# Nanobody substitutions at the surface of a quinone oxidoreductase

The target is an FMN dependent NADH:quinone oxidoreductase from Fusobacteriia.

Target sequence: MKLLCIISNPKPLEKSYGRRMTEVFLDEYRRNNPSHQVDVIDLYASNYPVLNYTEIESAREGSKGRMVEEAEKFKSYDKYLVMAPMWNLSVPSILKSYIDHIIVSGVTFRYTKYGIPKGLLSNKKAFYIGTRGGAYPFPASVFAFDLKYIKFVLKFIGVRNFKSFLLENIDKNPEKTEDSFSKKLEKLRLHARNF

Starting nanobody, numbered sequentially along its chain: EVQLVESGGGLVQAGGSLRLFCAASGFKFRLARLSWLRQAPGKRREWVALITTTDFTNYADSVKDRFTISRDNAKNTVSLQMNSLKPEDTAIYFCARLDRLLYTLNDPDYYYWGQGTQVTVSS

A model of the two together, with the target as the first chain:
Amino acid sequence: MKLLCIISNPKPLEKSYGRRMTEVFLDEYRRNNPSHQVDVIDLYASNYPVLNYTEIESAREGSKGRMVEEAEKFKSYDKYLVMAPMWNLSVPSILKSYIDHIIVSGVTFRYTKYGIPKGLLSNKKAFYIGTRGGAYPFPASVFAFDLKYIKFVLKFIGVRNFKSFLLENIDKNPEKTEDSFSKKLEKLRLHARNF
Amino acid sequence: EVQLVESGGGLVQAGGSLRLFCAASGFKFRLARLSWLRQAPGKRREWVALITTTDFTNYADSVKDRFTISRDNAKNTVSLQMNSLKPEDTAIYFCARLDRLLYTLNDPDYYYWGQGTQVTVSS
């Protein structure tokens, strides 16, 4: 079993609840699955590139390029862990750049004979760790496009087993968030054990 | 402001044991990942052991089952218990803090480390 972890937060560990939660998840996962391979792509640390015209044309022509290479790499994993803060109601732009590289016709999805897209990934699991400065209870949840977007694009390529863990009110209630964090981490450990 | 000070090195006979300590200051110790590295004469510095913020540990294959890394968040110390020492373990041992890396077993990136402590294992 191979797990791919995608990290889209520029902050250091001590200043990022998302990174702290991701470490808790991965450490618990490794304790329960010592033989599983865990790979991490830290998008900011690797300075992950924005997609350019040359790479788009290569993928459209069916040539092997960065998009096909990244999409095939993504497809080779069994499980995915994605961590992102909410920025401007959505995910950080660098995570969108990563998504742009991995949704590739003929690799992660295809068209049916009726022109309908069908995902090519099967038997995959995904987990999303999200952080938010405030909170988005219904009906404000309609405007939260971080979790919703990632869930939808993963479903588009065939990853339908999707679960999430959100930490809200980080900026709105910082002392309360820190006080309750260890209890929330116990719930996160249960998710990691069952992942 | 970040300081890591190693101690506990010395001369020991092959098969013996030694415990290294590292006193840390100038950062939120509880929220840091810590490692031991070593450098033998004429060789590149190599990773030895890692402990994460959740006390998850990992070791280089050459020291697995002989060395144990641990941390004391109350005292801001990390230690390395070294058992069944071999002449090949002779090196300067460094305590290091990993910054900005969440968890990778294959690509440790060390931004802060101490001056080191000498361990010499005689046959």

All structures and binding outcomes here are computer predictions, not measurements.

## The loops facing target Glu14 and Glu23

How does R97Y rate as a change to the starting nanobody, the first baseline? It is most likely harmful. In CDR3, Arg97 forms a salt bridge with target Glu14. Tyrosine has no positive charge to offer that carboxylate, which may be why the mutant cannot be placed reliably on the target.

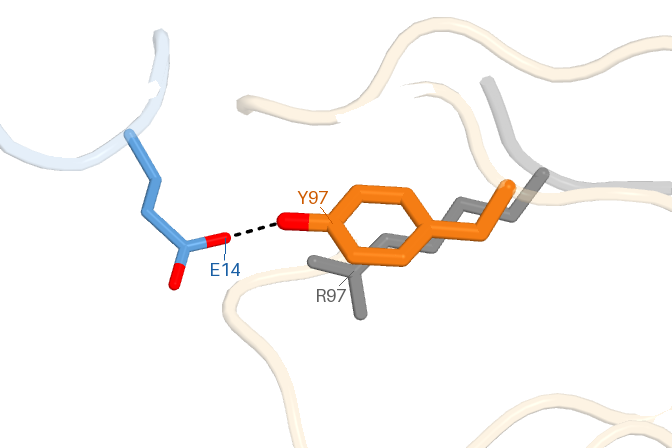
R97Y beside target Glu14, with the old side chain in gray, the new in orange and the target in blue. The close-ups each come from a single predicted structure, whose polar contacts are dashed; some don't hold up in repeat predictions, and the text doesn't count them.

How does R33Y/T52H/L102Y alter the interaction? The predicted interaction is diminished. Binder Arg33 lies against target Leu13 and pairs with Glu23, binder Thr52 hydrogen-bonds to target Asp27, and binder Leu102 has no steady partner. The mutant's position is uncertain. Disturbing the contacts with the acidic residues is a plausible cause, but no substitution can be singled out.

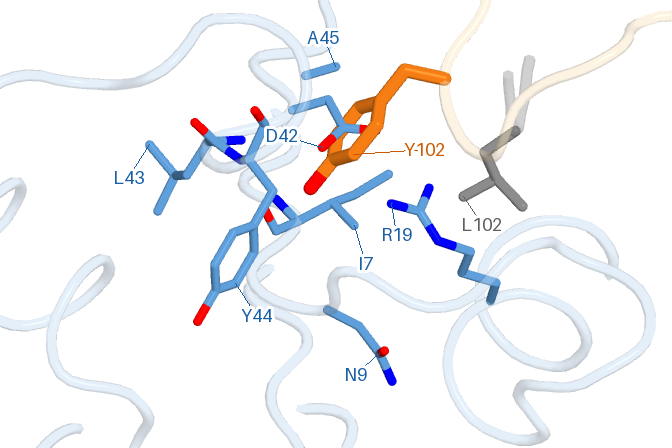
L102Y, overlaid on the baseline pose, near target Ile7, Arg19, Asp42 and Ala45.

Is L31G a poorer binder than the baseline? Yes, it is predicted to be poorer. Leu31 in CDR1 rests against target Glu14 and Arg20. Glycine removes that side chain and makes the backbone more flexible, and either effect could explain why no dependable pose emerges.

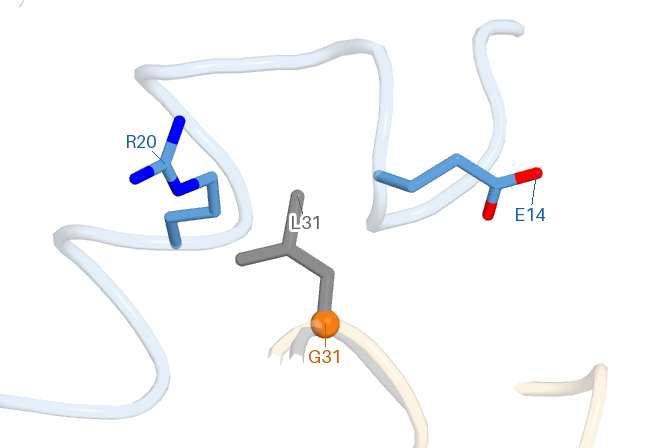
L31G, overlaid on the baseline pose, with target Glu14 and Arg20.

## CDR3 and its neighbours in CDR2

Does binding rise after L102A/D107E/P108E? Yes, predicted binding rises sharply, and this mutant becomes the baseline. None of these CDR3 positions touches the target steadily, before or after. The gains appear nearby: binder Leu101 meets target Leu13, while binder Tyr103 settles against target Leu26 and hydrogen-bonds to Asp27. The substitutions may together let the loop seat better, though their separate shares are unknown.

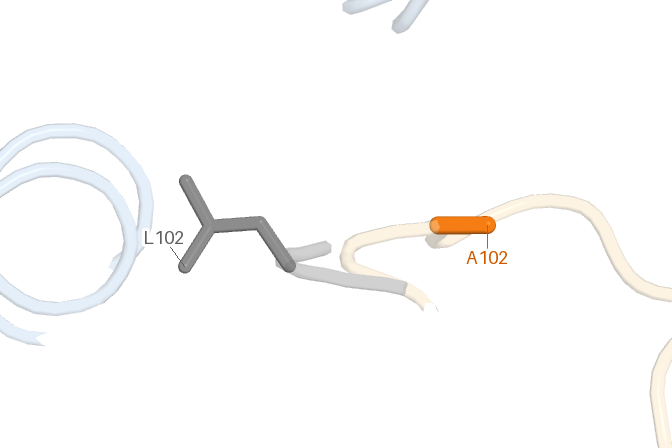
L102A, with the earlier binder overlaid on the mutant's pose and no target residue close enough to draw.

How would binding shift with D55F/F56N/Y103L? It is expected to weaken greatly. Binder Asp55 only grazes target Arg31, but binder Phe56 covers target Asp27, Arg30 and Arg31. Binder Tyr103 lies against target Leu26 and Arg30 and bonds to Asp27. Flat rings suit the long side chains of arginines, so losing both rings may be what leaves the mutant without a clear pose.

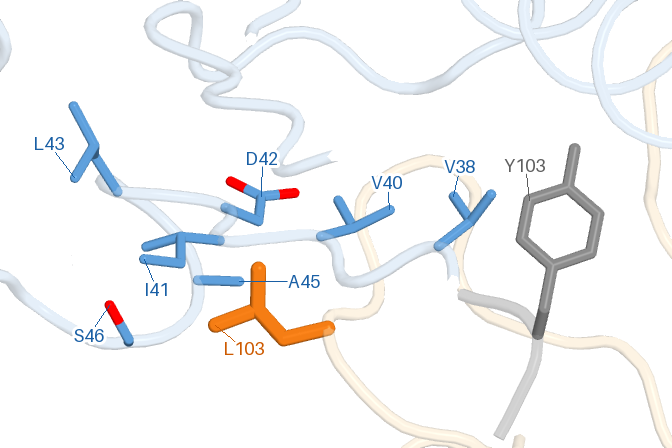
Y103L, overlaid on the baseline pose, near target Val38, Val40, Ile41 and Asp42.

How does T104E rate as a modification? It is predicted to be harmful. Neither side chain holds a target contact, yet binder Leu101 loses target Leu13 and binder Tyr103 loses target Leu26. Binder Arg33 gains packing against target Glu23, apparently too little to compensate. The glutamate may shift CDR3 away from its hydrophobic partners.

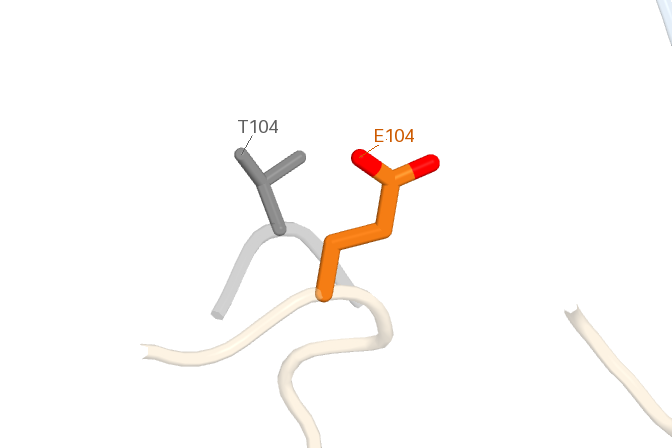
T104E, with no target residue close enough to draw.

What does Y111D do to the interaction? The modelled interaction is greatly diminished. Binder Tyr111 has no steady target contact, so the contacts do not explain the result or the mutant's uncertain placement. The ring may support CDR3 from within the nanobody.

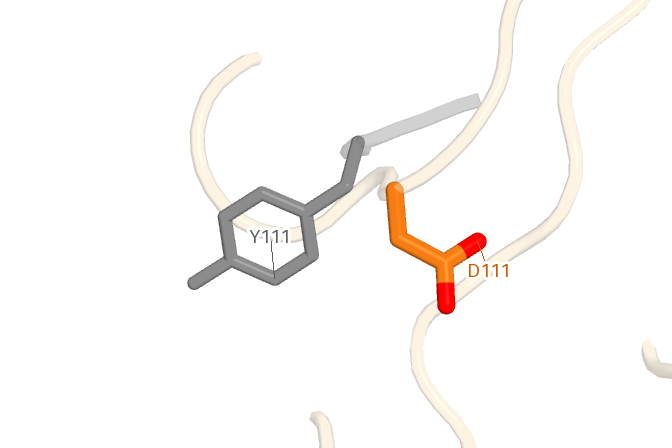
Y111D, overlaid on the baseline pose, with no target residue in drawing range.

Is T52S/F56Y/L101Y a poorer binder than the baseline? Yes, it is predicted to be far poorer. Binder Thr52 touches target Glu23 and bonds to Asp27, and binder Phe56 covers target Asp27, Arg30 and Arg31. Binder Leu101 nestles among target Ile7, Leu13, Arg19, Thr22 and Glu23. The mutant finds no reliable fit. Tyrosine may be too bulky for the leucine's niche, although the methyl lost at 52 and the hydroxyl added at 56 could also matter.

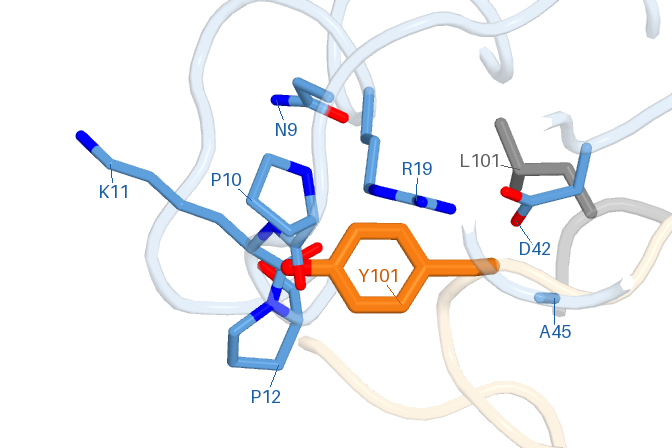
L101Y, overlaid on the baseline pose, near target Asn9, Pro12, Arg19 and Asp42.

Does binding rise after L98S? Yes, computed binding rises by a large margin, and L98S joins the baseline. Neither leucine nor serine here contacts the target steadily. However, binder Arg33 gains packing against target Glu23, and binder Tyr103 gains a hydrogen bond to the backbone of target Leu26. A small polar residue near the base of CDR3 may let these neighbours settle more closely.

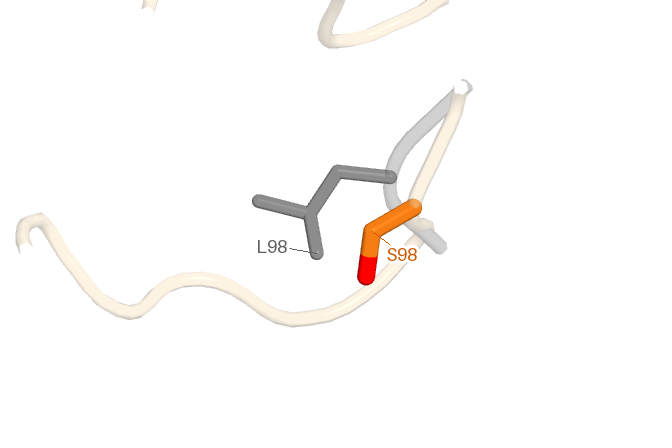
L98S, with no target residue near enough to show.

## The loops along the target helix

How would binding shift if the nanobody took on R33S? It is predicted to weaken greatly. Serine is too short to replace the arginine's contact with target Leu13 and cannot form its salt bridge with Glu23. The modelled complex becomes uncertain, and this lone substitution shows that binder position 33 matters in its own right.

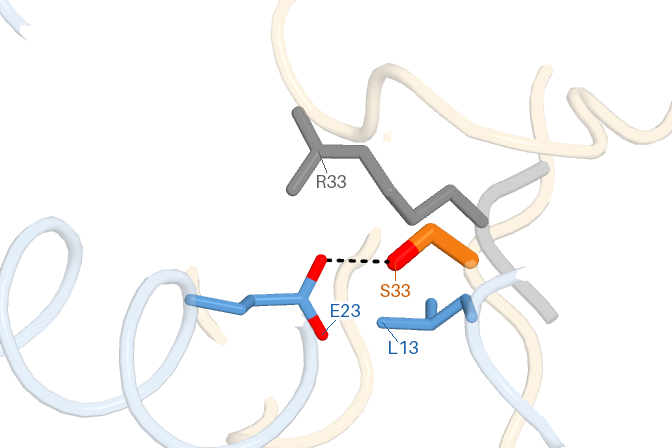
R33S with target Leu13 and Glu23.

How does R33N/F56M/L101H rate? It is very harmful, by prediction. The binder gives up the charge that pairs with target Glu23 and the ring that covers target Asp27, Arg30 and Arg31. It also puts a polar ring where leucine meets target Ile7 and Leu13. Any of these could contribute to the lack of a settled pose.

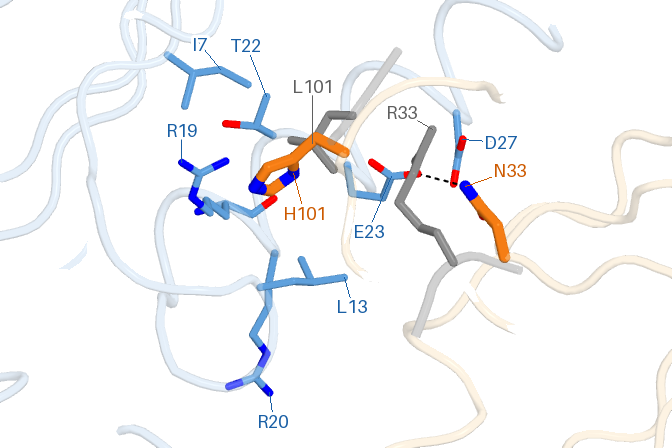
L101H and R33N among target Ile7, Leu13, Arg19, Thr22 and Glu23.

How does T52N alter the interaction? The computed interaction is much diminished. Thr52 in CDR2 sits against target Asp27 and hydrogen-bonds to it. Asparagine can also donate hydrogen bonds, yet the mutant has no well-defined placement, suggesting that the site depends on threonine's particular reach and shape.

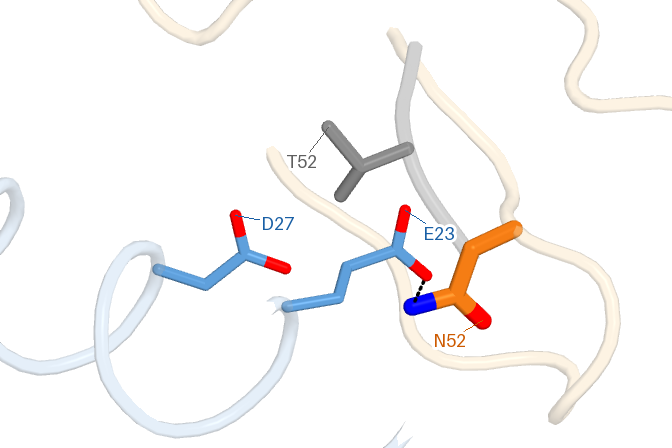
T52N with target Glu23 and Asp27.

Is F27N/L31K/D55Q a poorer binder than the baseline? Yes, it is expected to be much poorer. Binder Phe27 brushes target Glu14, binder Leu31 rests against it, and binder Asp55 just reaches target Arg31. The mutant's pose is unresolved. Lysine might be repelled by target Arg20, or losing the phenylalanine might unsettle CDR1, but these effects cannot be separated.

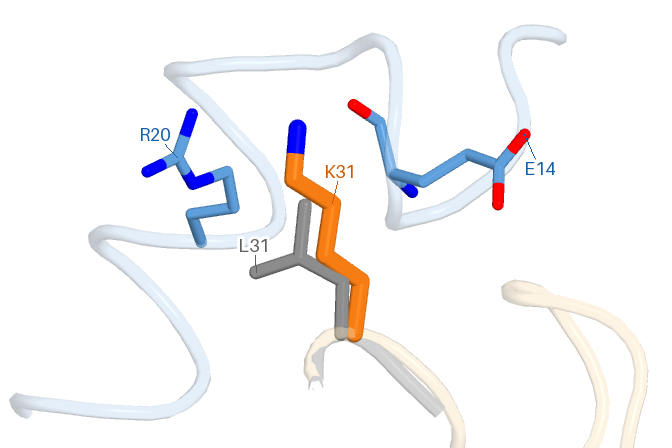
L31K, overlaid on the baseline pose, with target Glu14 and Arg20.

Does binding rise after R33K/L101D/Y103F? No, predicted binding falls steeply. Lysine keeps a positive charge for target Glu23 but lacks arginine's broad, flat tip. Aspartate brings a charge to the niche by target Ile7 and Leu13. Phenylalanine keeps the ring that meets target Leu26, Arg30 and Val38, but drops the hydroxyl available for bonding to Asp27 and the nearby backbone. With no trustworthy pose, all remain possible causes.

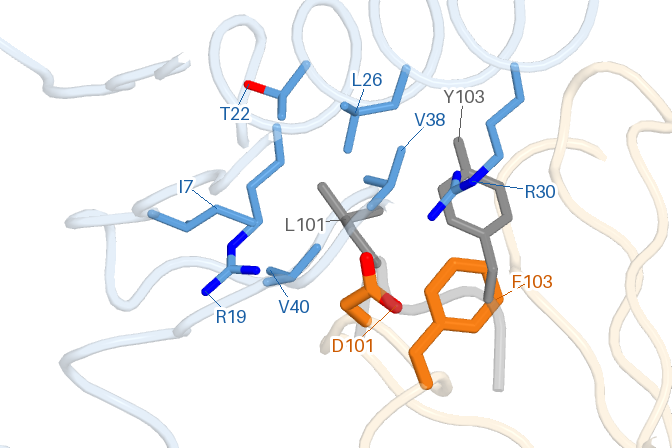
L101D and Y103F among target Ile7, Arg19, Thr22, Leu26, Arg30 and Val38.

## The rim and the centre of the site

How would binding shift with R100T? Predicted binding hardly shifts, and the baseline keeps Arg100. That CDR3 arginine touches target Ala45, whereas threonine has no steady partner, so the contact appears dispensable.

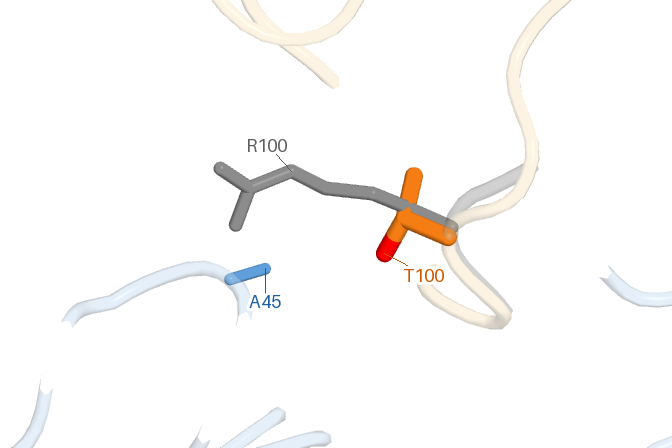
R100T beside target Ala45.

How does T54A rate as a modification? It is predicted to be very harmful. Thr54 in CDR2 fits against target Val24 and Asp27 and hydrogen-bonds to Asp27 and Arg31. Alanine keeps only the backbone hydrogen bond with Arg31, and binder Tyr103 also loses its bond to the backbone of target Leu26. Threonine seems to suit this spot by supplying both a hydroxyl and a compact packing surface.

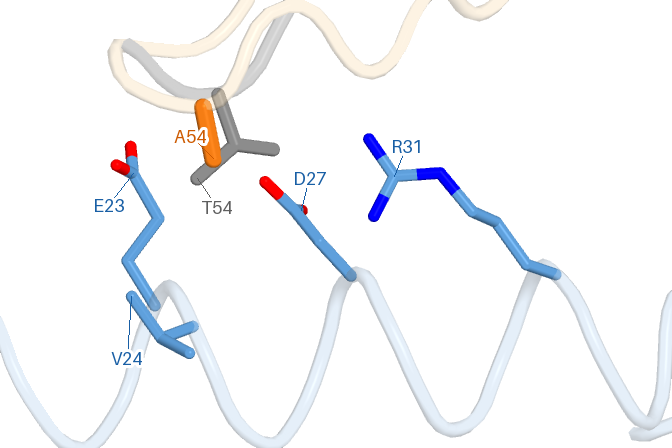
T54A with target Glu23, Val24, Asp27 and Arg31.

What does R100K do to the interaction? It leaves the predicted interaction essentially unaltered and is not carried forward. Lysine loses the contact with target Ala45. Meanwhile binder Arg97 regains its salt bridge with target Glu14, absent in this baseline, and binder Asp99 meets target Leu13. New contacts do not always improve a prediction.

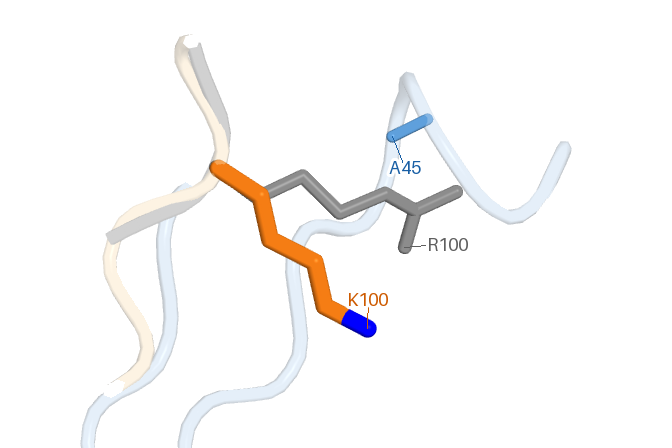
R100K beside target Ala45.

Is R33K/T54Y/L101Q a poorer binder than the baseline? Yes, it is modelled as far poorer. The binder shortens its partner for target Glu23, puts a large ring where threonine bonds to target Asp27 and Arg31, and offers a polar amide to target Ile7 and Leu13. No convincing pose results, and the loss cannot be assigned to one substitution.

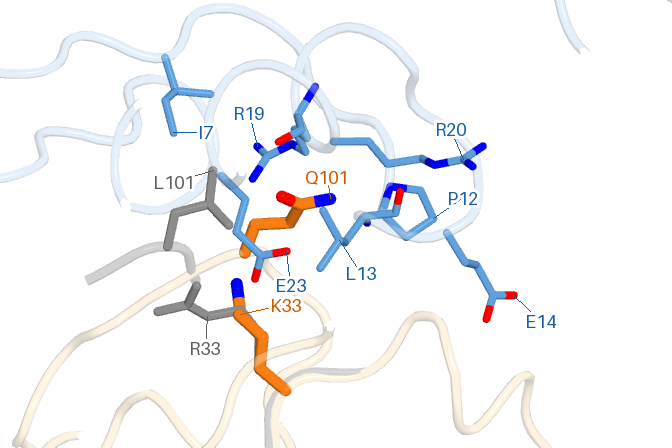
L101Q and R33K, overlaid on the baseline pose, near target Ile7, Leu13, Arg19 and Glu23.

## The interface as a whole

The best design carries L98S/L102A/D107E/P108E and is predicted to bind far better than the start.

Its sequence is: EVQLVESGGGLVQAGGSLRLFCAASGFKFRLARLSWLRQAPGKRREWVALITTTDFTNYADSVKDRFTISRDNAKNTVSLQMNSLKPEDTAIYFCARSDRLAYTLNEEDYYYWGQGTQVTVSS

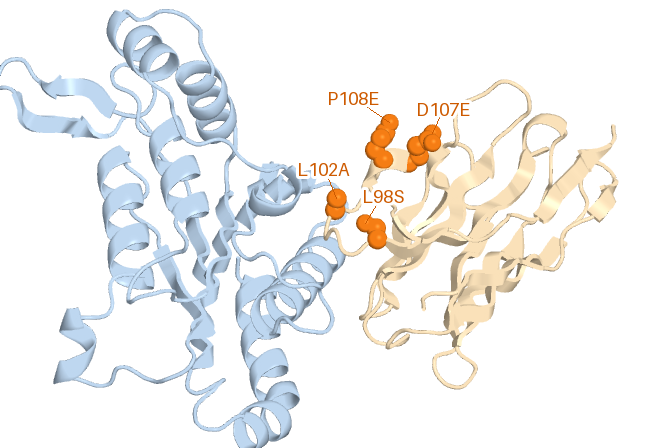
The final complex, with the target in pale blue, the binder in pale orange and side chains that differ from the start as orange spheres.

What does this target want from a binder? The predictions favor a close polar fit along the target helix. Binder Arg33 and Thr53 engage target Glu23, while the small hydroxyl side chains of binder Thr52 and Thr54 bond to target Asp27, with Thr54 also reaching Arg31. Around these, they favor an aromatic Phe56 over target Arg30 and Arg31, an aliphatic Leu101 by target Ile7 and Leu13, and Tyr103 for both packing and hydrogen bonding. The case for these last three is less direct, since they change only alongside other positions.

The predictions disfavor shortening binder Arg33, Leu31 or Thr54, enlarging Thr52, replacing Arg97 with tyrosine, and putting the tested acidic residues at 104 or 111. Position 100 tolerates threonine or lysine. Both large predicted gains come from CDR3 positions with no steady target contact, so the favored approach is to keep the contacting side chains and vary the loop that presents them.